# Substitutions in a minibinder against AhpD

The starting design was a 74-residue helical minibinder that rested its first helix, fourth helix and C-terminal tail against the alkyl hydroperoxide reductase AhpD from Rhodobacterales.

Target: MTRIAEVAPEHATGAVSETYAAIARTLGRVPNMARVMGTQPIYLDIYMMMRAKIAEGRLDARIREAIAVTISAENGCDYCEAAHATTAIRAFDTPGDEVDAWRCATSSDPALAPVLALARRLNETRGALEDGDLEAARAAGLSDADIIEVLGVVVMNIATNYLNRLARTDLDFPSPQDVVK

Starting binder: DLLNDMDVSVLRGMVRNGLFPDDPDFRKLAAALRRYDDDPTEATLRELDAHHRKLMKESPEFKAAFAKAYAAFT

Predicted complex (target, then binder):
């Protein structure tokens, strides 16, 4: 049960109501995370803007989803892991055992594996990568722009991980255990 | 795995927005969704699921739109 106030769609006004309408137009409903964020409209607005800008980057949606699974598992966010694992499976046809690999910052895809390793190290060190981590990312072909973009995706997921852990947001996606299958 | 509640929610949004109005398979999906909404049983869900699976397999455009909608917020 959530421990932070939520704003239900029927009670939303002003900009929150408009943002909820935009979310519902694409997802078909307002998920619980959005209802928590709507309690402080600035946070909802920042998150929506951050997602929109990151979507313009070089990392495609599947790679961003893999990073989200890795970081959410690392940070212990049940809501986030349920949402991202469901999306990986339902939207991107990711096999369950590959999603399991992503939870451990690994992948059977050799192009993705170094991205997830970098993402995990950025999260673990809170940005203070060791020289060897940076060298490994560059050796894998990641430019400095790529590395900064991965950092952006990591930070975006920390923002949702911390929000949902703070709020204990109720799941409206299948639980992490069910999605593994 | 049969369609979960979030899958169906995404499909409702796609049908409401009229994304593929000239695709006969999409029109069949829309009809199956109306039958499910009118009478939500395992049988109507399985019929909707079958149309969804066909489109995901056969229409790269539908698959991309479904993924985009699913990933739009989370």
């Amino acid at each position: 049960m959530t421990r932070i106030a939520e704003v239900a769609p029927e009670h939303a006004t002003g900009a929150v109501s408009e943002t909820y309408a935009a979310i519902a137009r694409t997802l078909g409903r307002v998920p619980n995370m959005a209802r928590v964020m709507g309690t402080q409209p600035i946070y909802l607005d920042i998150y929506m803007m951050m997602r929109a800008k990151i979507a313009e980057g070089r990392l495609d949606a599947r790679i961003r989803e893999a990073i989200a699974v890795t970081i959410s598992a690392e940070n212990g966010c049940d809501y986030c892991e349920a949402a991202h694992a469901t999306t990986a499976i339902r939207a991107f046809d990711t096999p369950g055992d590959e999603v399991d690999a992503w939870r451990c910052a690994t992948s059977s895809d050799p192009a993705l594996a170094p991205v997830l390793a970098l993402a995990r190290r950025l999260n673990e060190t809170r940005g203070a990568l060791e020289d060897g981590d940076l060298e490994a990312a560059r050796a894998a072909g990641l430019s400095d722009a790529d590395i900064i973009e991965v950092l952006g995706v990591v930070v975006m997921n920390i923002a949702t991980n911390y929000l949902n852990r703070l709020a204990r947001t109720d799941l409206d996606f299948p639980s992490p255990q069910d999605v593994v299958k | 795995d049969l369609l979960n509640d979030m899958d169906v929610s995404v499909l409702r949004g796609m049908v409401r927005n009229g994304l593929f109005p000239d695709d006969p398979d999409f029109r069949k999906l829309a009809a199956a969704l109306r039958r499910y909404d009118d009478d939500p049983t395992e049988a109507t869900l399985r019929e909707l699921d079958a149309h969804h699976r066909k489109l995901m397999k056969e229409s790269p455009e539908f698959k991309a739109a479904f993924a985009k909608a699913y990933a739009a917020f989370t």

All structures and binding effects were computed, and none was measured.

On binder helix 1, Met6, Ser9 and Val10 met the target's Leu27–Arg29 stretch, while Asp7 formed a salt bridge with target Arg90. On helix 4, Lys63 paired with target Asp93, and Tyr70 lay across target Thr86, Thr87, Arg90 and Ala91. The binder's Phe73 sat in a largely hydrophobic pocket, with the surrounding backbone hydrogen-bonded to target Arg51.

Each candidate was made from the best design so far, called the template, and compared with it.

## Y70Q

When Y70Q was introduced, the predicted complex was far weaker, with no reliable pose. The tyrosine had covered target Thr86, Thr87, Arg90 and Ala91. Flexible, polar glutamine probably could not replace that broad aromatic surface.

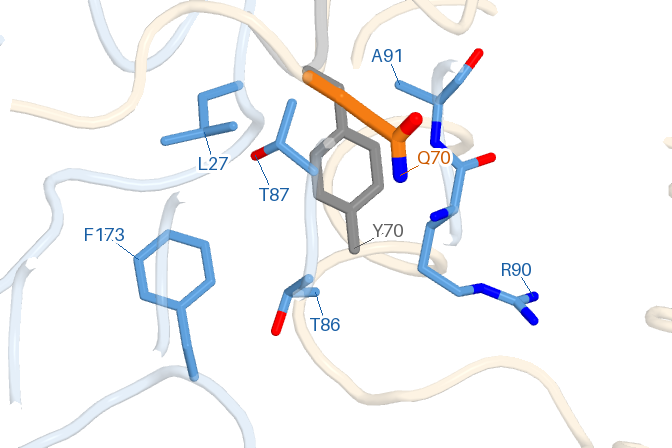
Y70Q laid onto the earlier pose near target Thr86, Thr87 and Arg90, with the old side chain gray, the new one orange and target residues blue. These views use one predicted model apiece and draw its polar contacts as dashes; the text follows the consensus of the predictions, so the two can differ.

## L2I, M6A, S9V and Y70L

Under these substitutions, the modelled interface became far weaker and could not be placed with confidence. The candidate gave up the Tyr70 ring, most of the Met6 side chain that had touched target Leu27, Arg29 and Phe173, and the Ser9 hydroxyl. Any of these losses could have mattered.

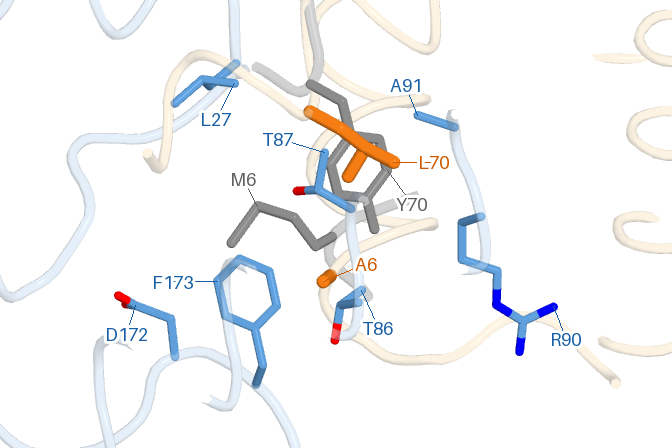
Y70L and M6A with target Leu27, Thr87, Arg90 and Phe173.

## D5Q, S9L, M56Q and K63R

This candidate was predicted to fall far behind the template, and its position on the target was uncertain. Ser9 had hydrogen-bonded to the backbone of target Leu27, Gly28 and Arg29, which a leucine side chain cannot do. K63R kept the charge facing target Asp93 but changed its shape. Neither effect was isolated.

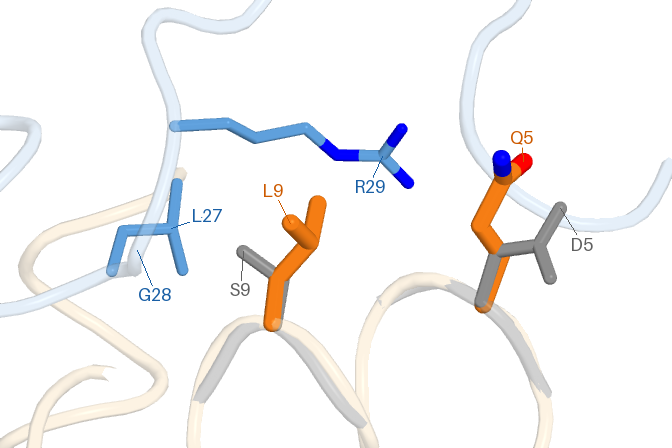
S9L and D5Q laid onto the earlier pose beside target Leu27, Gly28 and Arg29.

## G13Y, A69S, Y70D and A72E

With the binder carrying this set, predicted affinity fell sharply and no dependable pose emerged. Replacing Tyr70 with a short, charged aspartate was a plausible cause, although the added bulk at binder positions 13 and 72 could also have interfered.

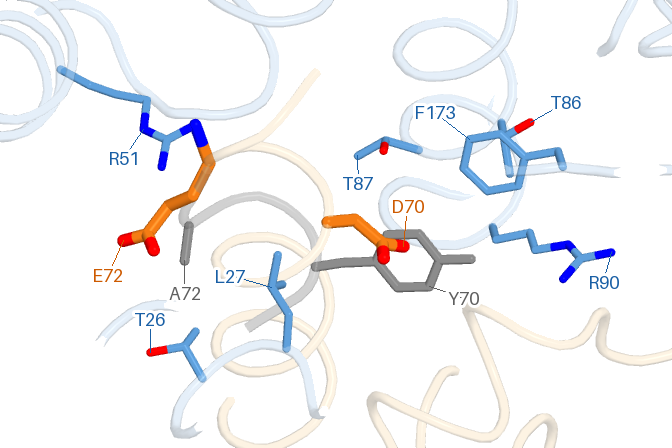
Y70D and A72E with target Arg51, Thr86, Thr87 and Arg90.

## N4L

In the N4L variant, the computed interaction was essentially unaffected. Leucine packed against target Arg90 and Pro174, which asparagine had only grazed. However, binder Ser9 and Val10 lost hydrogen bonds to the target backbone, perhaps cancelling the gain. The template stayed the same.

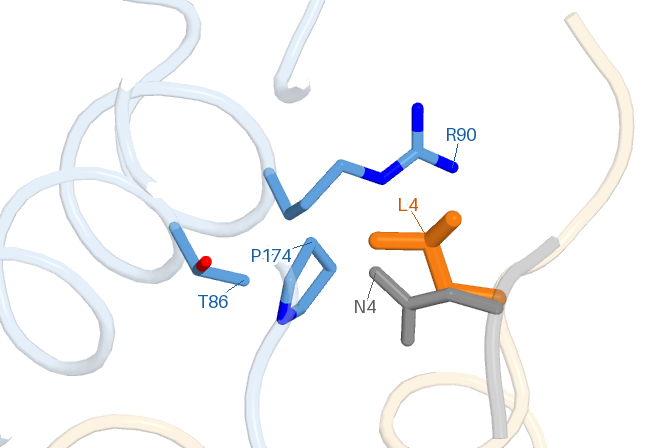
N4L beside target Thr86, Arg90 and Pro174.

## G13A

When G13A was introduced, the predicted complex was tighter. Glycine had only brushed target Arg25, whereas the new methyl group rested on target Thr26. Alanine also favours a helix, so it may have steadied helix 1. Although hydrogen bonds to target Arg29 and Tyr47 were lost, this candidate became the template.

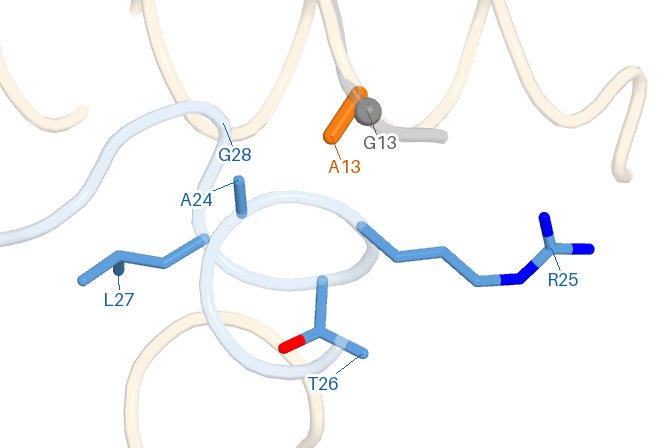
G13A against the target stretch from Ala24 to Gly28.

## T74F

Under T74F, the modelled interface became neither stronger nor weaker. The ring kept threonine's contacts with target Ala83 and Phe173 and also reached Leu27, Pro31, Met33 and Tyr79. Meanwhile, binder Tyr70 lost its packing on target Arg90 and Ala91, and binder Ala72 lost its bond to target Arg51. These losses may have offset the better filling, and the substitution was not kept.

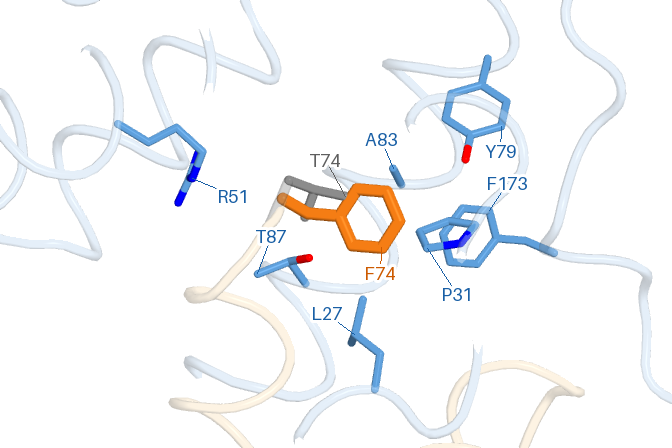
T74F among target Leu27, Pro31, Tyr79, Ala83 and Phe173.

## A71S

A71S was a predicted improvement on the template and was carried forward. Serine preserved the backbone hydrogen bond to target Arg51 and added packing on target Phe92. Its slightly greater size probably closed a small gap.

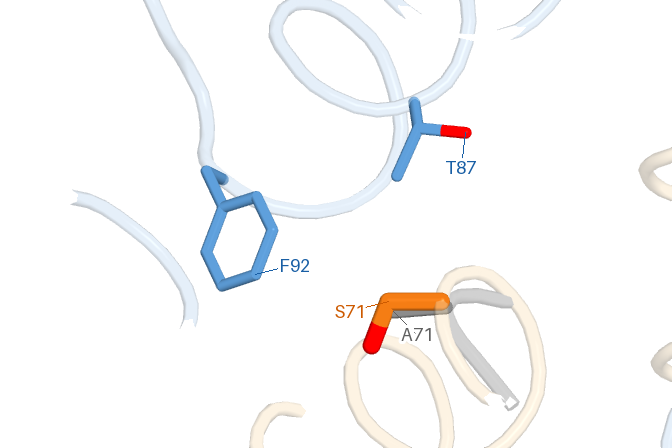
A71S beside target Thr87 and Phe92.

## N4L, M6F, R27Q and T74F

With these substitutions in the binder, predicted affinity rose, and all four entered the template. Leu4 added packing on target Arg90, and Phe6 took over methionine's contacts. Phe74 reached target Pro31, Met33 and Tyr79, this time without costing binder Tyr70 its packing. Binder position 27 made no lasting contact before or after.

N4L and T74F had each been neutral on earlier templates, so the gain could have come from the other substitutions, the combination or the new background.

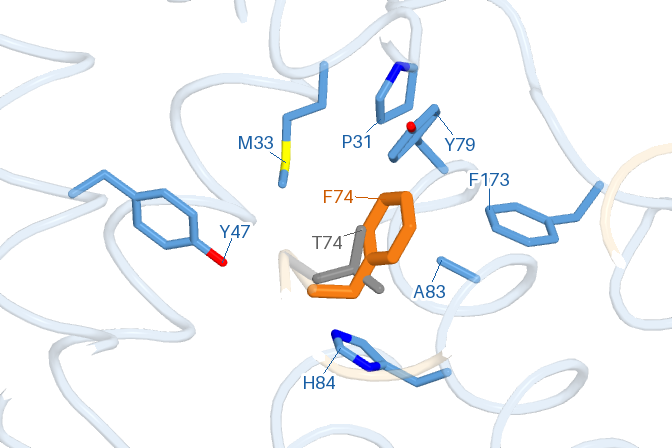
T74F among target Pro31, Met33, Tyr79, Ala83 and Phe173.

## A69R

In the A69R variant, predicted binding was about the same. Unlike alanine, arginine was long enough to pack on target Thr26 and hydrogen-bond to the backbone of Arg25 and Thr26. Binder Ser9, Val10 and Ala13 lost contacts along the same target stretch, suggesting a trade between the two helices. The template was retained.

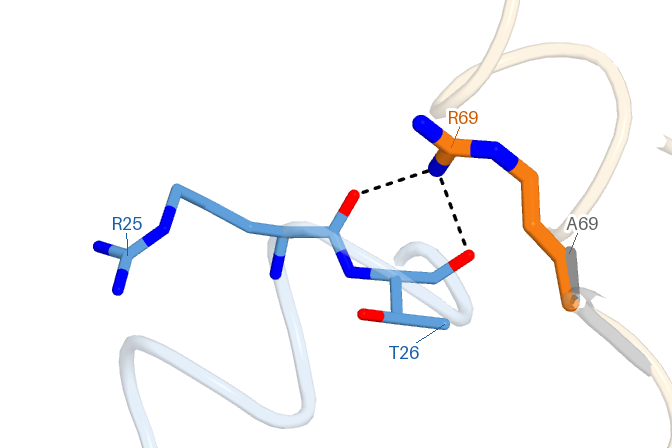
A69R beside target Arg25 and Thr26.

## D1K, L19D, L48A and A69R

When these were introduced together, the modelled complex was tighter, and the candidate became the template. Arg69 made the same contacts as in the previous candidate, again with some losses along helix 1. Lys1 only skimmed the target, and binder positions 19 and 48 had no persistent contact with it. Since A69R alone had been neutral, the contacts did not explain the gain.

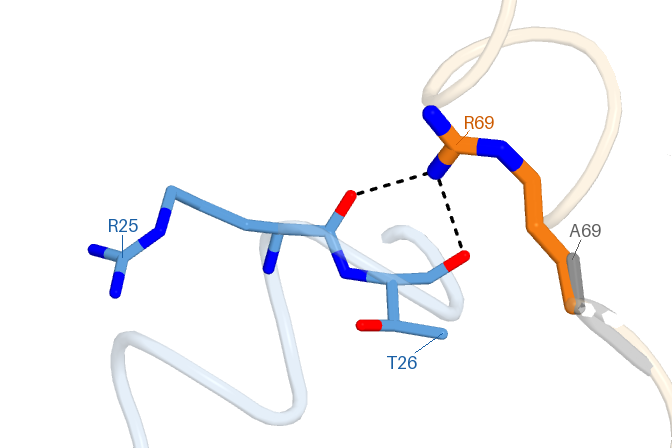
A69R with target Arg25 and Thr26.

## D5W

Under D5W, the predicted interface became weaker. Tryptophan packed on target Arg29 and Asp172 and hydrogen-bonded to the Asp172 backbone, but binder Ser9 lost its packing on Arg29. Aspartate had hardly touched that arginine, yet its negative charge may have been useful nearby.

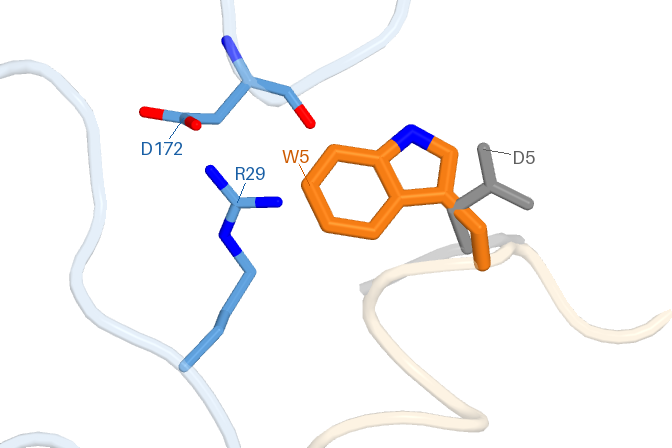
D5W beside target Arg29 and Asp172.

## A13G, F66R, A67S and A72G

This candidate was a large predicted regression from the template. Binder Phe66 had packed on target Ala91. Its replacement hydrogen-bonded to the backbone of target Arg90 but brought two positive charges together. Ser67 lost alanine's contact with target Phe92, and the glycines, one of which undid G13A, may have loosened the binder.

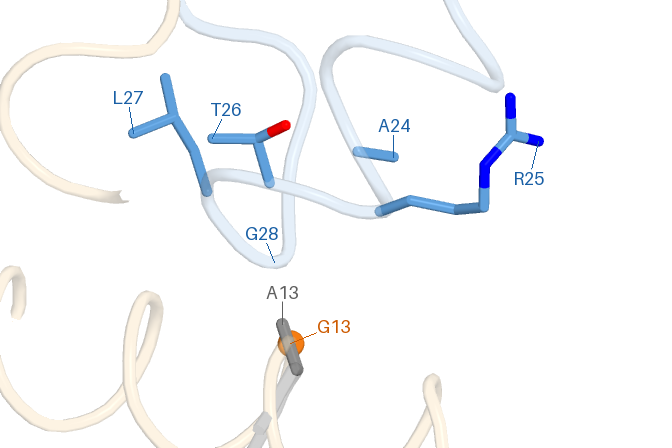
A13G against the target stretch from Ala24 to Gly28.

## S9N, V10Y, H52V and S71L

With the binder carrying these substitutions, computed affinity fell steeply. Asn9 lacked serine's hydrogen bond to the backbone of target Leu27. Tyr10 kept valine's contacts, and Leu71 added one with target Thr87, but binder Leu4, Phe6 and Phe66 each lost some packing. The larger side chains may have shifted the binder, though none was tested alone.

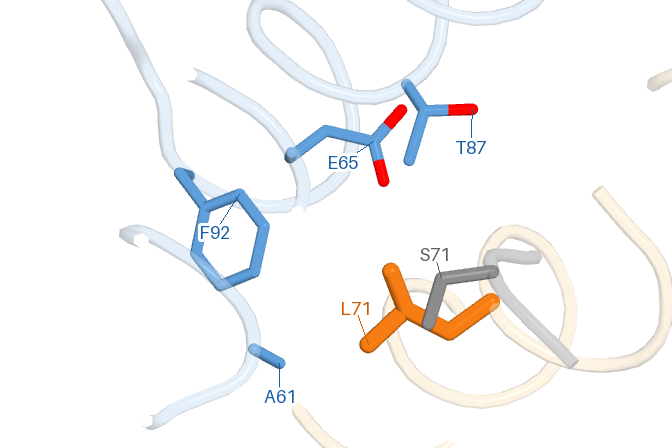
S71L among target Ala61, Glu65, Thr87 and Phe92.

## L3V, D5Q, F6H and R69E

In this variant, the predicted interaction was strongly disfavoured. His6 hydrogen-bonded to target Arg29 but lost the packing on target Leu27, and Glu69 could not donate arginine's hydrogen bonds to the target backbone. Val3 gained contacts with target Arg90, Pro174 and Val179, while binder Leu4 lost its own, so that gain looked more like an exchange.

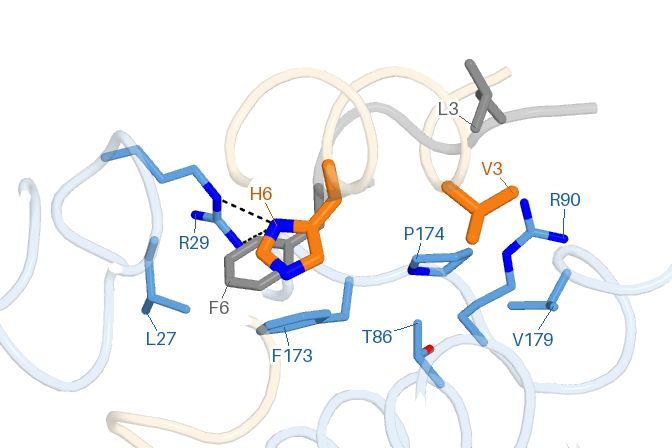
F6H and L3V with target Leu27, Arg29, Arg90, Phe173 and Pro174.

## D5E, M56I, R69Y and F74E

When this set was introduced, the modelled complex was far weaker. Glu74 hydrogen-bonded to target His84 and Thr87, but gave up the ring's hydrophobic contacts and came near the like-charged target Glu65. That was probably costly. Tyr69 also lacked arginine's hydrogen bonds to the target backbone.

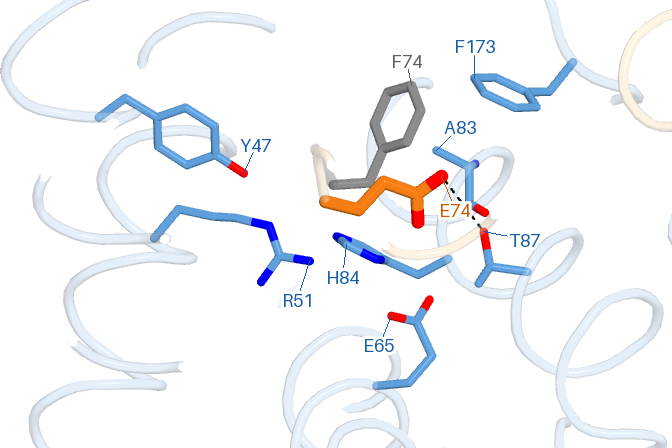
F74E near target Arg51, Glu65, His84 and Thr87.

## L2M, L3F, L4K and R69N

Under these substitutions, the predicted interface became much weaker. Lys4 lost leucine's packing on target Arg90 and Pro174, perhaps repelled by the arginine. Asn69 still touched target Thr26 but seemed too short to bond to the backbone there. The two effects could not be separated.

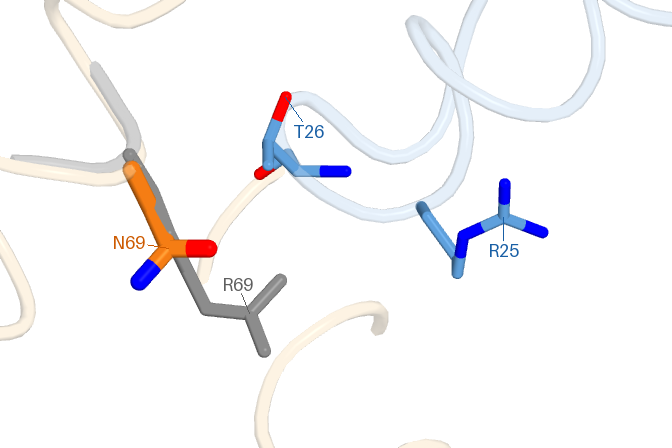
R69N beside target Arg25 and Thr26.

## The resulting design

The best design was the template formed by D1K, L19D, L48A and A69R, which also carried N4L, M6F, G13A, R27Q, A71S and T74F. It was predicted to bind far better than the starting design, with a confidently modelled interface.

Final binder: KLLLDFDVSVLRAMVRNGDFPDDPDFQKLAAALRRYDDDPTEATLREADAHHRKLMKESPEFKAAFAKRYSAFF

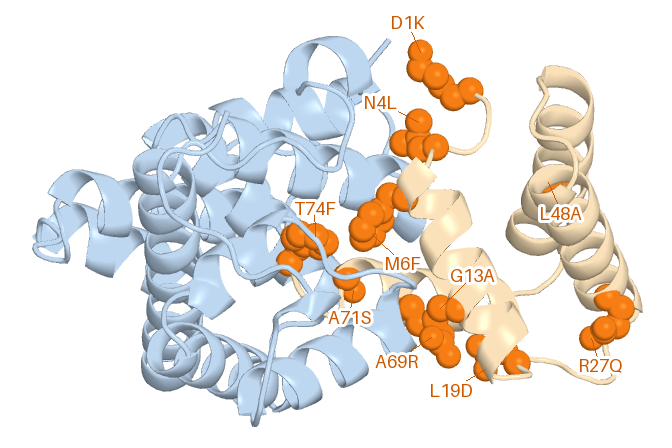
The final complex, with the target pale blue, the binder pale orange and side chains that differ from the start as orange spheres.

## What the target wants from a binder

The predictions favoured aromatic side chains at the binder's C-terminal end. Tyr70 covered target Thr86, Thr87, Arg90 and Ala91, and every candidate lacking it fared far worse. Phe73, never varied, filled the pocket lined by target Ile23, Pro31, Met33, Ala34, Tyr47 and Met48. Phe74 fitted alongside, though it gave no advantage alone, and the tail's backbone held target Arg51.

Small residues were favoured at binder positions 13 and 71, where alanine and serine each helped unaided. The best design also kept Ser9 and Val10 against target Leu27, hydrophobic residues at binder positions 4, 6, 66 and 67, and salt bridges from Asp7 and Lys63 to target Arg90 and Asp93. Arg69 bonded to the backbone of target Arg25 and Thr26, but featured in a gain only alongside other substitutions.

The predictions argued against tryptophan at binder position 5. Less certainly, because these came in combinations, they argued against replacing Ser9, placing bulk at position 71, adding positive charge at positions 4 or 66, and putting an acid at position 74. New contacts often came at the cost of existing ones, so each substitution had to be judged across the whole interface.